# Fitting a nanobody to UPF0102 protein AZKH_3739

The surface this nanobody covers is mostly helical, mixing small, greasy and positively charged side chains, with loops alongside. It belongs to the target, UPF0102 protein AZKH_3739 from Betaproteobacteria.

Target sequence: MREEKGNTGAGIVDPARGAKQARGKAAEMLAERFLSSRGVTTIARNVRCRGGEVDLICFDRGAVVFVEVRLRTNPRFGGAAASITATKRRRIELAARWWLYGAGRRHAERPCRFDAILLSSLDEDGIDWIRGAFDACFA

Starting nanobody: QVQLQESGGGLVQAGGSLRLSCKASGITSNIRIMTWYRQAPGKERELVALILRSGMPFTVDSVKGRFTISRDNVQNTVYLEMNNLKPEDTAVYYCNAADLARQRDYWGQGTQVTVSS

Modelled complex:
């Protein structure tokens, strides 16, 4: 065996990738439901391009809203909203631009904004919605 | 510290139905998400359905409309009702429980579902 076989414990079966996928999907479902209950409708999900990605693209009272969904696994750092890194911001902006030039071009003249949904747990009580989590990228 | 016991698998003809159960025991207070996965021979384990403690469900597109996940939080049991079964659904079905506070996943030993044509 060229790879290490000890990555998977006997009582805890990998694939860790599968379990991470389930958590990410749950977080997106909660974020979408939360936003929907507040009149923010999802128009696209999981938009990816080379070098960029955005979790949700939504419509809110005339604006196109690009939403990053984060599940915090370390509650020690509760103010993590400011932790959207410059690299992550640029990836989101790239995906937003890509979408507006293609599938979303009918929305290209709308005002846009970038929001974050931060979940401290996989329930509705742990949702923190940060409108305008970073500066507008198009004007 | 969490034990999962799947049951309800078996052999069924195409078009038939089965109901899987996954009972969680032990210290379950921090289990927020319970998930069904399946693994067909020669394939990777794949997500089938999940349910949050709130009862909010999700199923993947390939089984949407045929499989229903539900949860009894009092008994810490999750159910997967599988209708209109197809040979492609043949797999070992595994239950997973996620404890996010302790960053741990727990897995059952699986239950075989075999759908004959």
């Amino acid at each position: 065996m060229r790879e290490e076989k000890g990555n998977t414990g006997a009582g805890i079966v990998d694939p860790a990738r599968g379990a991470k996928q389930a958590r990410g999907k749950a977080a997106e479902m909660l974020a979408e439901r939360f936003l929907s209950s507040r009149g923010v409708t999802t128009i696209a999900r999981n938009v990816r391009c080379r070098g960029g990605e955005v979790d949700l693209i939504c419509f809110d009272r005339g604006a196109v809203v690009f939403v990053e969904v984060r599940l915090r696994t370390n509650p020690r750092f509760g103010g993590a909203a400011a932790s959207i890194t410059a690299t992550k911001r640029r990836r989101i902006e790239l995906a937003a631009r890509w979408w507006l030039y293609g599938a979303g071009r009918r929305h290209a003249e709308r005002p846009c904004r970038f929001d974050a949904i931060l979940l401290s747990s996989l329930d509705e009580d742990g949702i923190d919605w940060i409108r305008g989590a970073f500066d507008a990228c198009f004007a | 510290q969490v034990q999962l016991q799947e049951s309800g698998g078996g052999l069924v003809q195409a078009g038939g139905s089965l109901r899987l159960s996954c009972k969680a025991s032990g210290i379950t207070s921090n289990i927020r998400i319970m998930t069904w996965y399946r693994q067909a021979p020669g394939k990777e384990r794949e997500l089938v359905a999940l349910i949050l403690r709130s009862g909010m469900p999700f199923t993947v597109d390939s089984v949407k409309g045929r499989f229903t996940i539900s949860r009894d939080n009092v008994q810490n049991t999750v159910y997967l009702e599988m209708n209109n079964l197809k040979p492609e659904d043949t797999a070992v079905y595994y239950c997973n429980a996620a404890d996010l506070a302790r960053q741990r996943d727990y897995w059952g030993q699986g239950t075989q579902v075999t759908v004959s044509s």

All structures and outcomes here are computed, so they are plausible but untested by experiment. Each step mutates the best design so far and is compared with it. Residues are numbered sequentially along each chain, without an antibody scheme.

## Step 1: Tyrosine in place of Asp105

What happens when an aromatic ring replaces a charge in CDR3?

Prediction: The mutation is predicted to diminish binding and is dropped. Asp105 rests against target Ala19 and forms a salt bridge with target Arg23. Losing that pairing may matter, but the variant cannot be placed reliably.

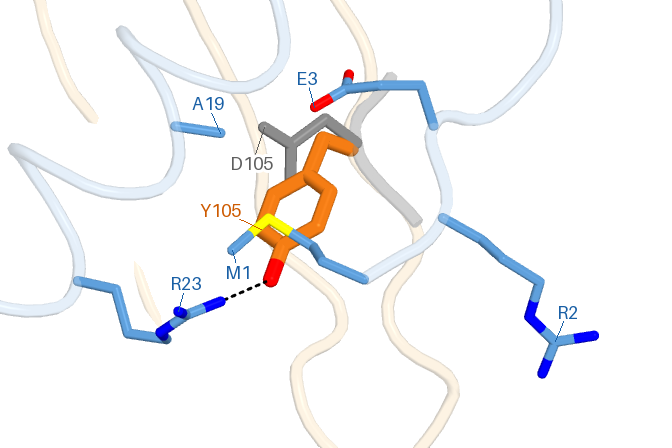
Binder Asp105 (old, gray) and tyrosine (new, orange), with target residues in blue, including Ala19 and Arg23. Only one of the repeated predictions is pictured each time, with dashes for its possible hydrogen bonds; the description keeps to bonds found in a majority of the models.

## Step 2: Leucine in place of Ile33

Does it matter where a CDR1 side chain branches?

Prediction: Leucine is predicted to boost binding greatly and is carried forward. It keeps isoleucine's contacts with target Ala22 and Leu122 and adds Arg23 and Ala26, while binder Leu50 gains target Lys25. Branching farther from the backbone probably suits the helix surface.

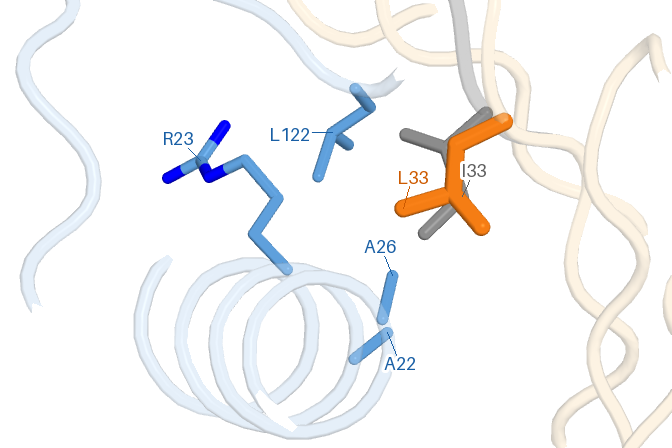
Leucine in place of Ile33, with target Ala22, Arg23, Ala26 and Leu122.

## Step 3: Tyrosine in place of Leu33

How does a ring with a hydroxyl fare here?

Prediction: By the model, this design is far less likely to bind, so leucine stays. Tyrosine meets the same residues and adds a hydrogen bond to the backbone of target Arg23. However, the nanobody shifts, perhaps to accommodate the ring. Binder Tyr37 and Gln103 lose hydrogen bonds to target Ala19 and Thr73, and binder Leu100 leaves target Leu71.

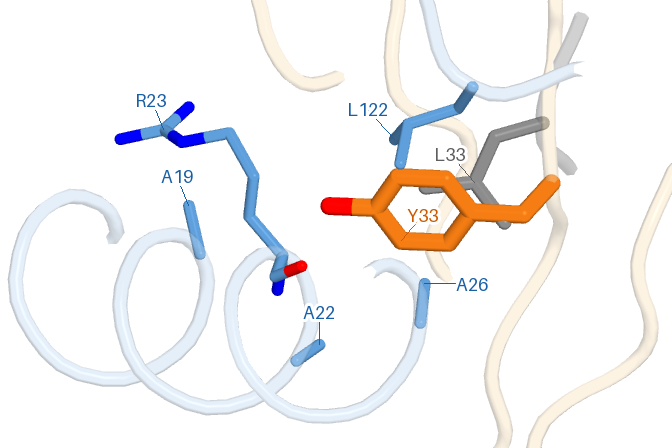
Tyrosine in place of Leu33, with target Ala19, Ala22, Arg23, Ala26 and Leu122.

## Step 4: Proline in place of Leu100

What does a backbone-constraining residue do to CDR3?

Prediction: Expected binding hardly changes, and Leu100 remains. Leucine touches target Arg23, Leu71 and Leu122; proline, in a shifted pose, keeps only Leu122. The other contacts seem dispensable.

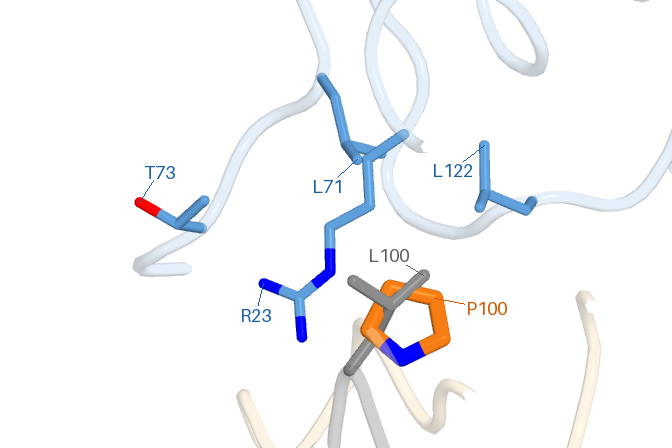
Proline in place of Leu100, with target Arg23, Leu71, Thr73 and Leu122.

## Step 5: Arginine in place of Gln103

What if this CDR3 amide becomes a positive charge?

Prediction: The model finds binding about as likely, and Gln103 stays. Glutamine lies against target Thr73 and hydrogen-bonds to it, whereas arginine only grazes Thr73 and Asn74. That bond apparently contributes little.

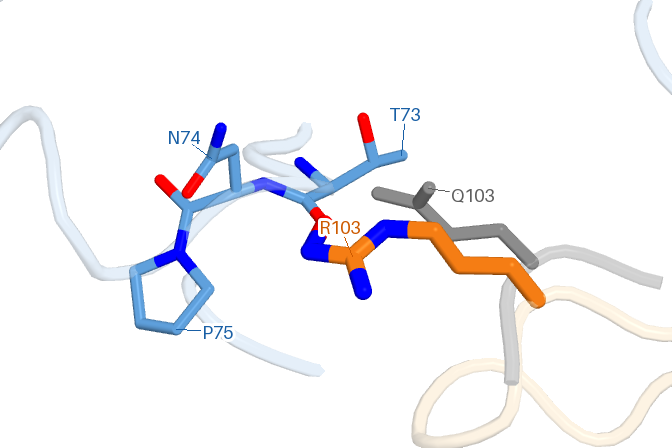
Arginine in place of Gln103, with target Thr73, Asn74 and Pro75.

## Step 6: Serine in place of Phe58

How much does this CDR2 ring matter?

Prediction: Removing it leaves predicted binding about level, and serine is not adopted. Phenylalanine covers target Lys25 and Met29, while serine keeps just Met29. Binder Gln103 also loses its hydrogen bond to target Thr73. Neither ring nor bond looks essential.

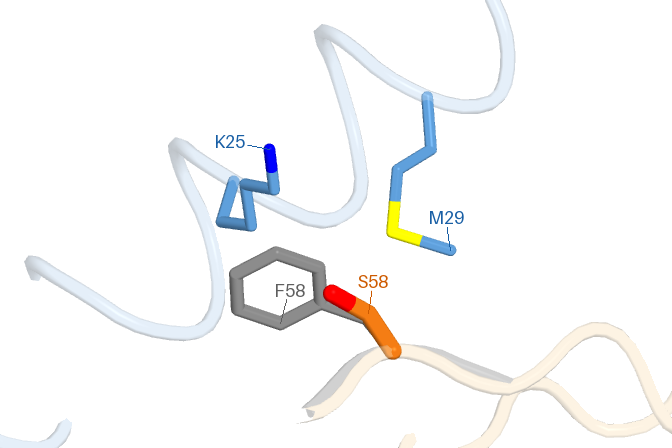
Serine in place of Phe58, with target Lys25 and Met29.

## Step 7: Alanine in place of Leu52

What follows from trimming this CDR2 side chain to a methyl group?

Prediction: The mutation is predicted to diminish binding sharply and is discarded. Leu52 sits against target Leu30, and its nonpolar bulk may help seat CDR2. With alanine, the model finds no dependable placement for the nanobody.

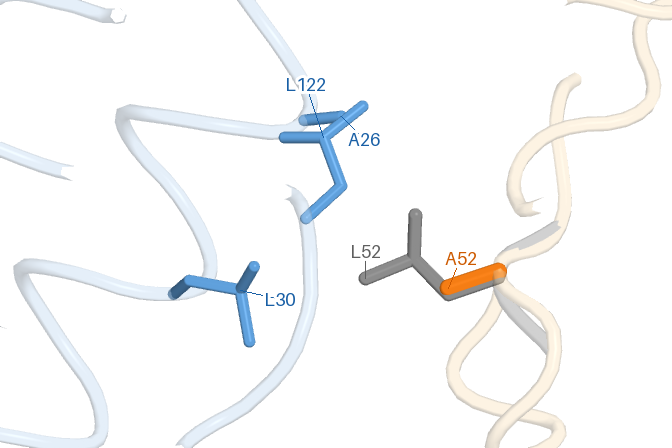
Alanine in place of Leu52, laid onto the earlier design's pose, with target Ala26, Leu30 and Leu122.

## Step 8: Valine in place of Ser54

What happens when a small polar residue in CDR2 turns greasy?

Prediction: This design is more likely to bind, by the model, and becomes the best design so far. Serine and valine both merely brush target Arg33, so their own contacts do not explain the gain. Binder Leu52 now reaches target Ala26, suggesting an indirect effect.

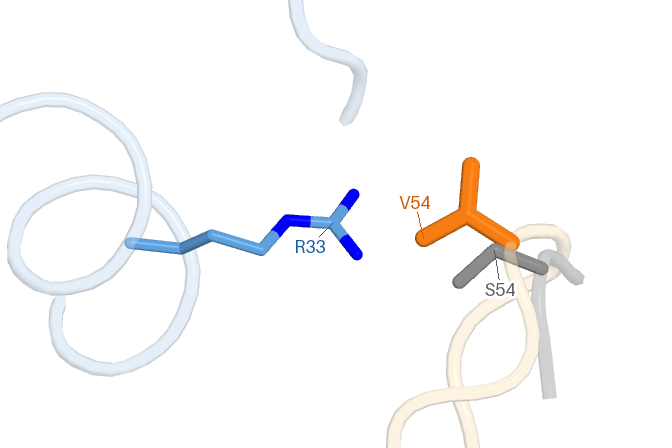
Valine in place of Ser54, with target Arg33.

## Step 9: Glutamate in place of Met56

How is a negative charge received farther along CDR2?

Prediction: Glutamate is predicted to diminish binding, so Met56 is retained. Methionine lies along target Met29 and Arg33; glutamate scarcely reaches Met29 and makes no salt bridge. Binder Val54 gains target Glu124, while binder Gln103 loses its packing against target Thr73. A carboxylate probably substitutes poorly for nonpolar contact here.

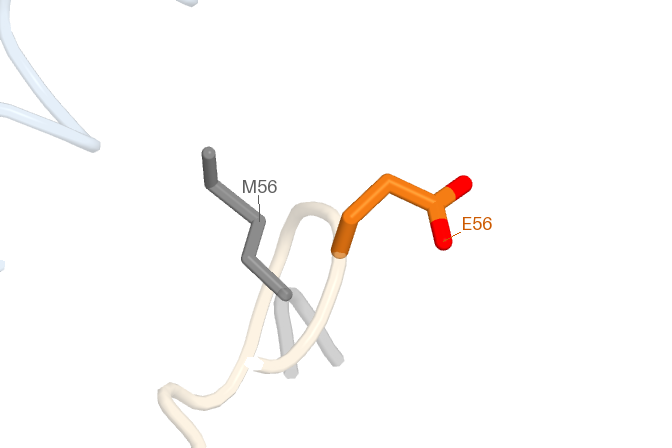
Glutamate in place of Met56, with the old binder laid onto the new pose and no target residue near enough to draw.

## Step 10: Phenylalanine in place of Leu33

What about a ring without the hydroxyl?

Prediction: The model rates this variant less likely to bind, and leucine is kept. Both side chains contact target Ala22, Arg23, Ala26 and Leu122, but the pose moves and binder Gln103 no longer nestles against target Thr73. As with tyrosine, bulk is the likely problem.

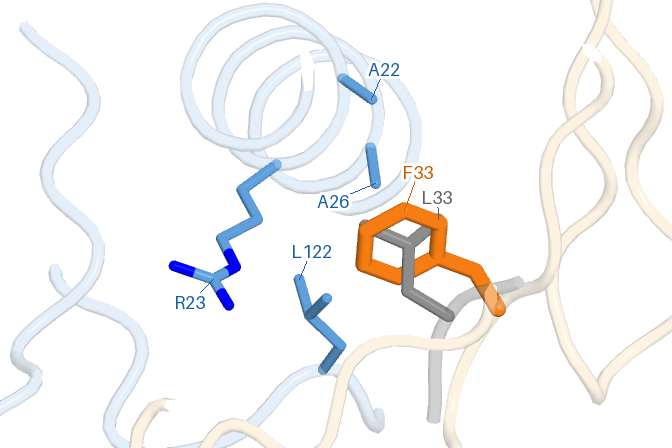
Phenylalanine in place of Leu33, with target Ala22, Arg23, Ala26 and Leu122.

## Step 11: Aspartate in place of Gln103

What does a short acid do at this CDR3 position?

Prediction: Computed binding is essentially unchanged, and glutamine stays. As the pose shifts, contact with target Thr73, including a backbone hydrogen bond, gives way to a salt bridge with target Arg23. The trade appears even.

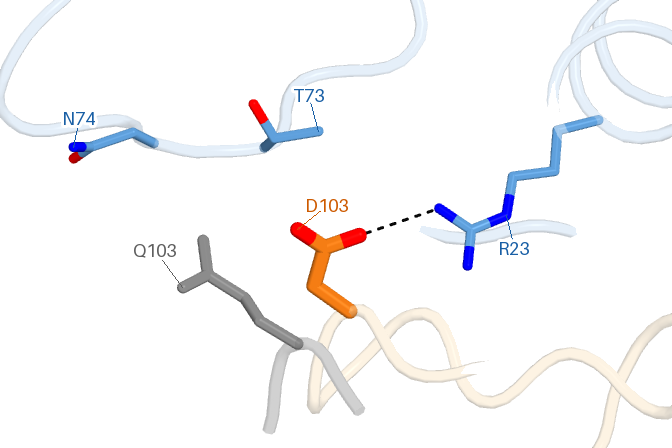
Aspartate in place of Gln103, with target Arg23, Thr73 and Asn74.

## Step 12: Lysine in place of Arg32

Does the kind of positive side chain matter in CDR1?

Prediction: Lysine is predicted neither to boost nor to diminish binding appreciably, and Arg32 remains. The salt bridge to target Asp123 survives, which may be what counts. Contact with target Leu122 goes, while binder Met56 picks up target Leu30.

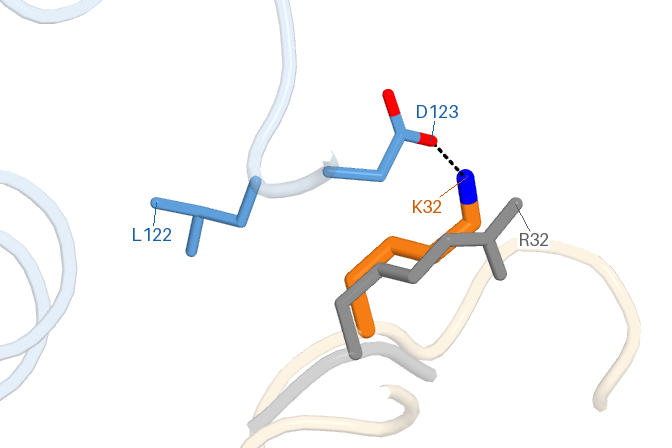
Lysine in place of Arg32, with target Leu122 and Asp123.

## Step 13: Proline in place of Leu100

How does proline fare now that the binder carries Val54?

Prediction: Modelled binding again holds steady, and leucine stays. The nanobody moves, and proline keeps target Leu122 while giving up Arg23 and Leu71, supporting the view that those contacts are optional.

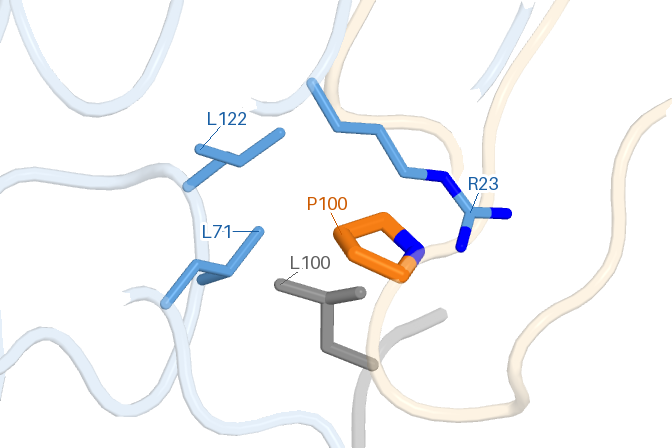
Proline in place of Leu100, with target Arg23, Leu71 and Leu122.

## Step 14: Leucine in place of Met56

What if a branched hydrocarbon replaces flexible methionine?

Prediction: The design is about equally likely to bind, by the model, so Met56 stays. Leucine preserves contact with target Met29 and Arg33 and adds Leu30, though binder Gln103 loses packing against target Thr73. Either nonpolar side chain seems to serve.

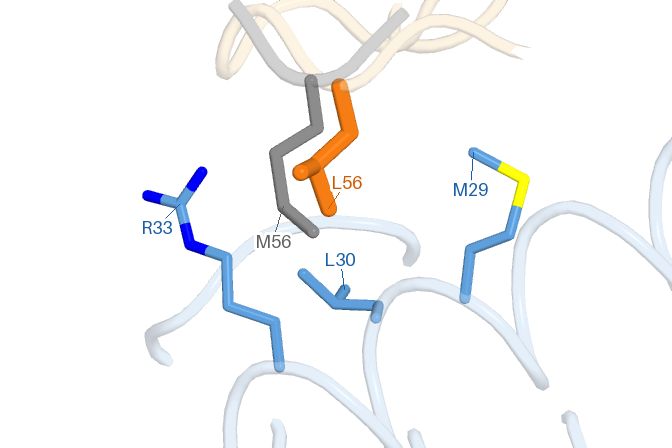
Leucine in place of Met56, with target Met29, Leu30 and Arg33.

## Step 15: Tyrosine in place of Asp105

What does this mutation do in a binder carrying Leu33 and Val54?

Prediction: This time predicted binding is about the same, and Asp105 is retained. Tyrosine replaces the salt bridge to target Arg23 with a hydrogen bond and leans on target Ala19. In the shifted pose, binder Met56 gains target Leu30 and binder Leu100 loses target Leu71. Better packing elsewhere may make the charge less necessary than in step 1.

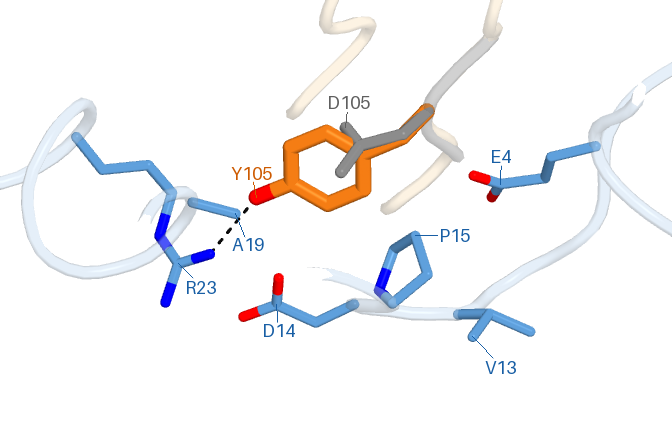
Tyrosine in place of Asp105, with the old binder laid onto the new pose and target residues including Pro15, Ala19 and Arg23.

## The design with Leu33 and Val54

The best design overall: QVQLQESGGGLVQAGGSLRLSCKASGITSNIRLMTWYRQAPGKERELVALILRVGMPFTVDSVKGRFTISRDNVQNTVYLEMNNLKPEDTAVYYCNAADLARQRDYWGQGTQVTVSS

With leucine in place of Ile33 and valine in place of Ser54, it is far more likely to bind than the starting nanobody, by the model. Confidence in its predicted interface is moderate.

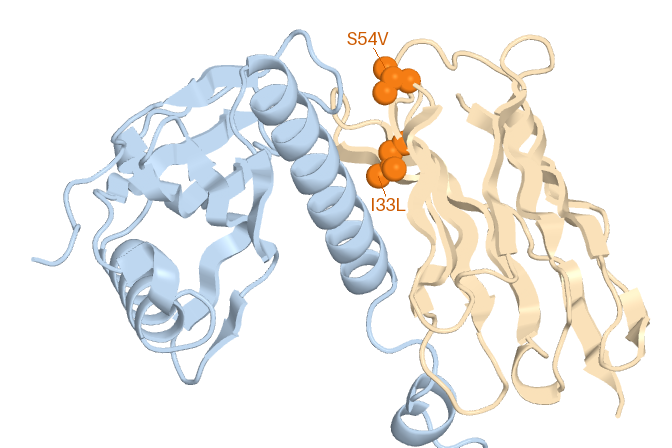
The final complex, with the target pale blue, the binder pale orange, and binder Leu33 and Val54 as orange spheres.

## What does this target want from a binder?

The predictions favor well-fitted nonpolar side chains along the target helix. That means leucine at binder position 33 against target Ala22, Arg23, Ala26 and nearby Leu122, leucine at 52 against target Ala26, Met29 and Leu30, and methionine or leucine at 56. Valine is favored over serine at 54, perhaps indirectly.

Around this core, either arginine or lysine at binder position 32 pairs with target Asp123, and aspartate at 105, facing target Arg23, is the safer choice. Binder positions 58, 100 and 103 tolerate the substitutions tried. Binder Tyr37, Glu44, Leu47 and Leu50 also make contacts, but their importance is untested.

The predictions argue against aromatic rings at binder position 33, alanine at 52 and glutamate at 56.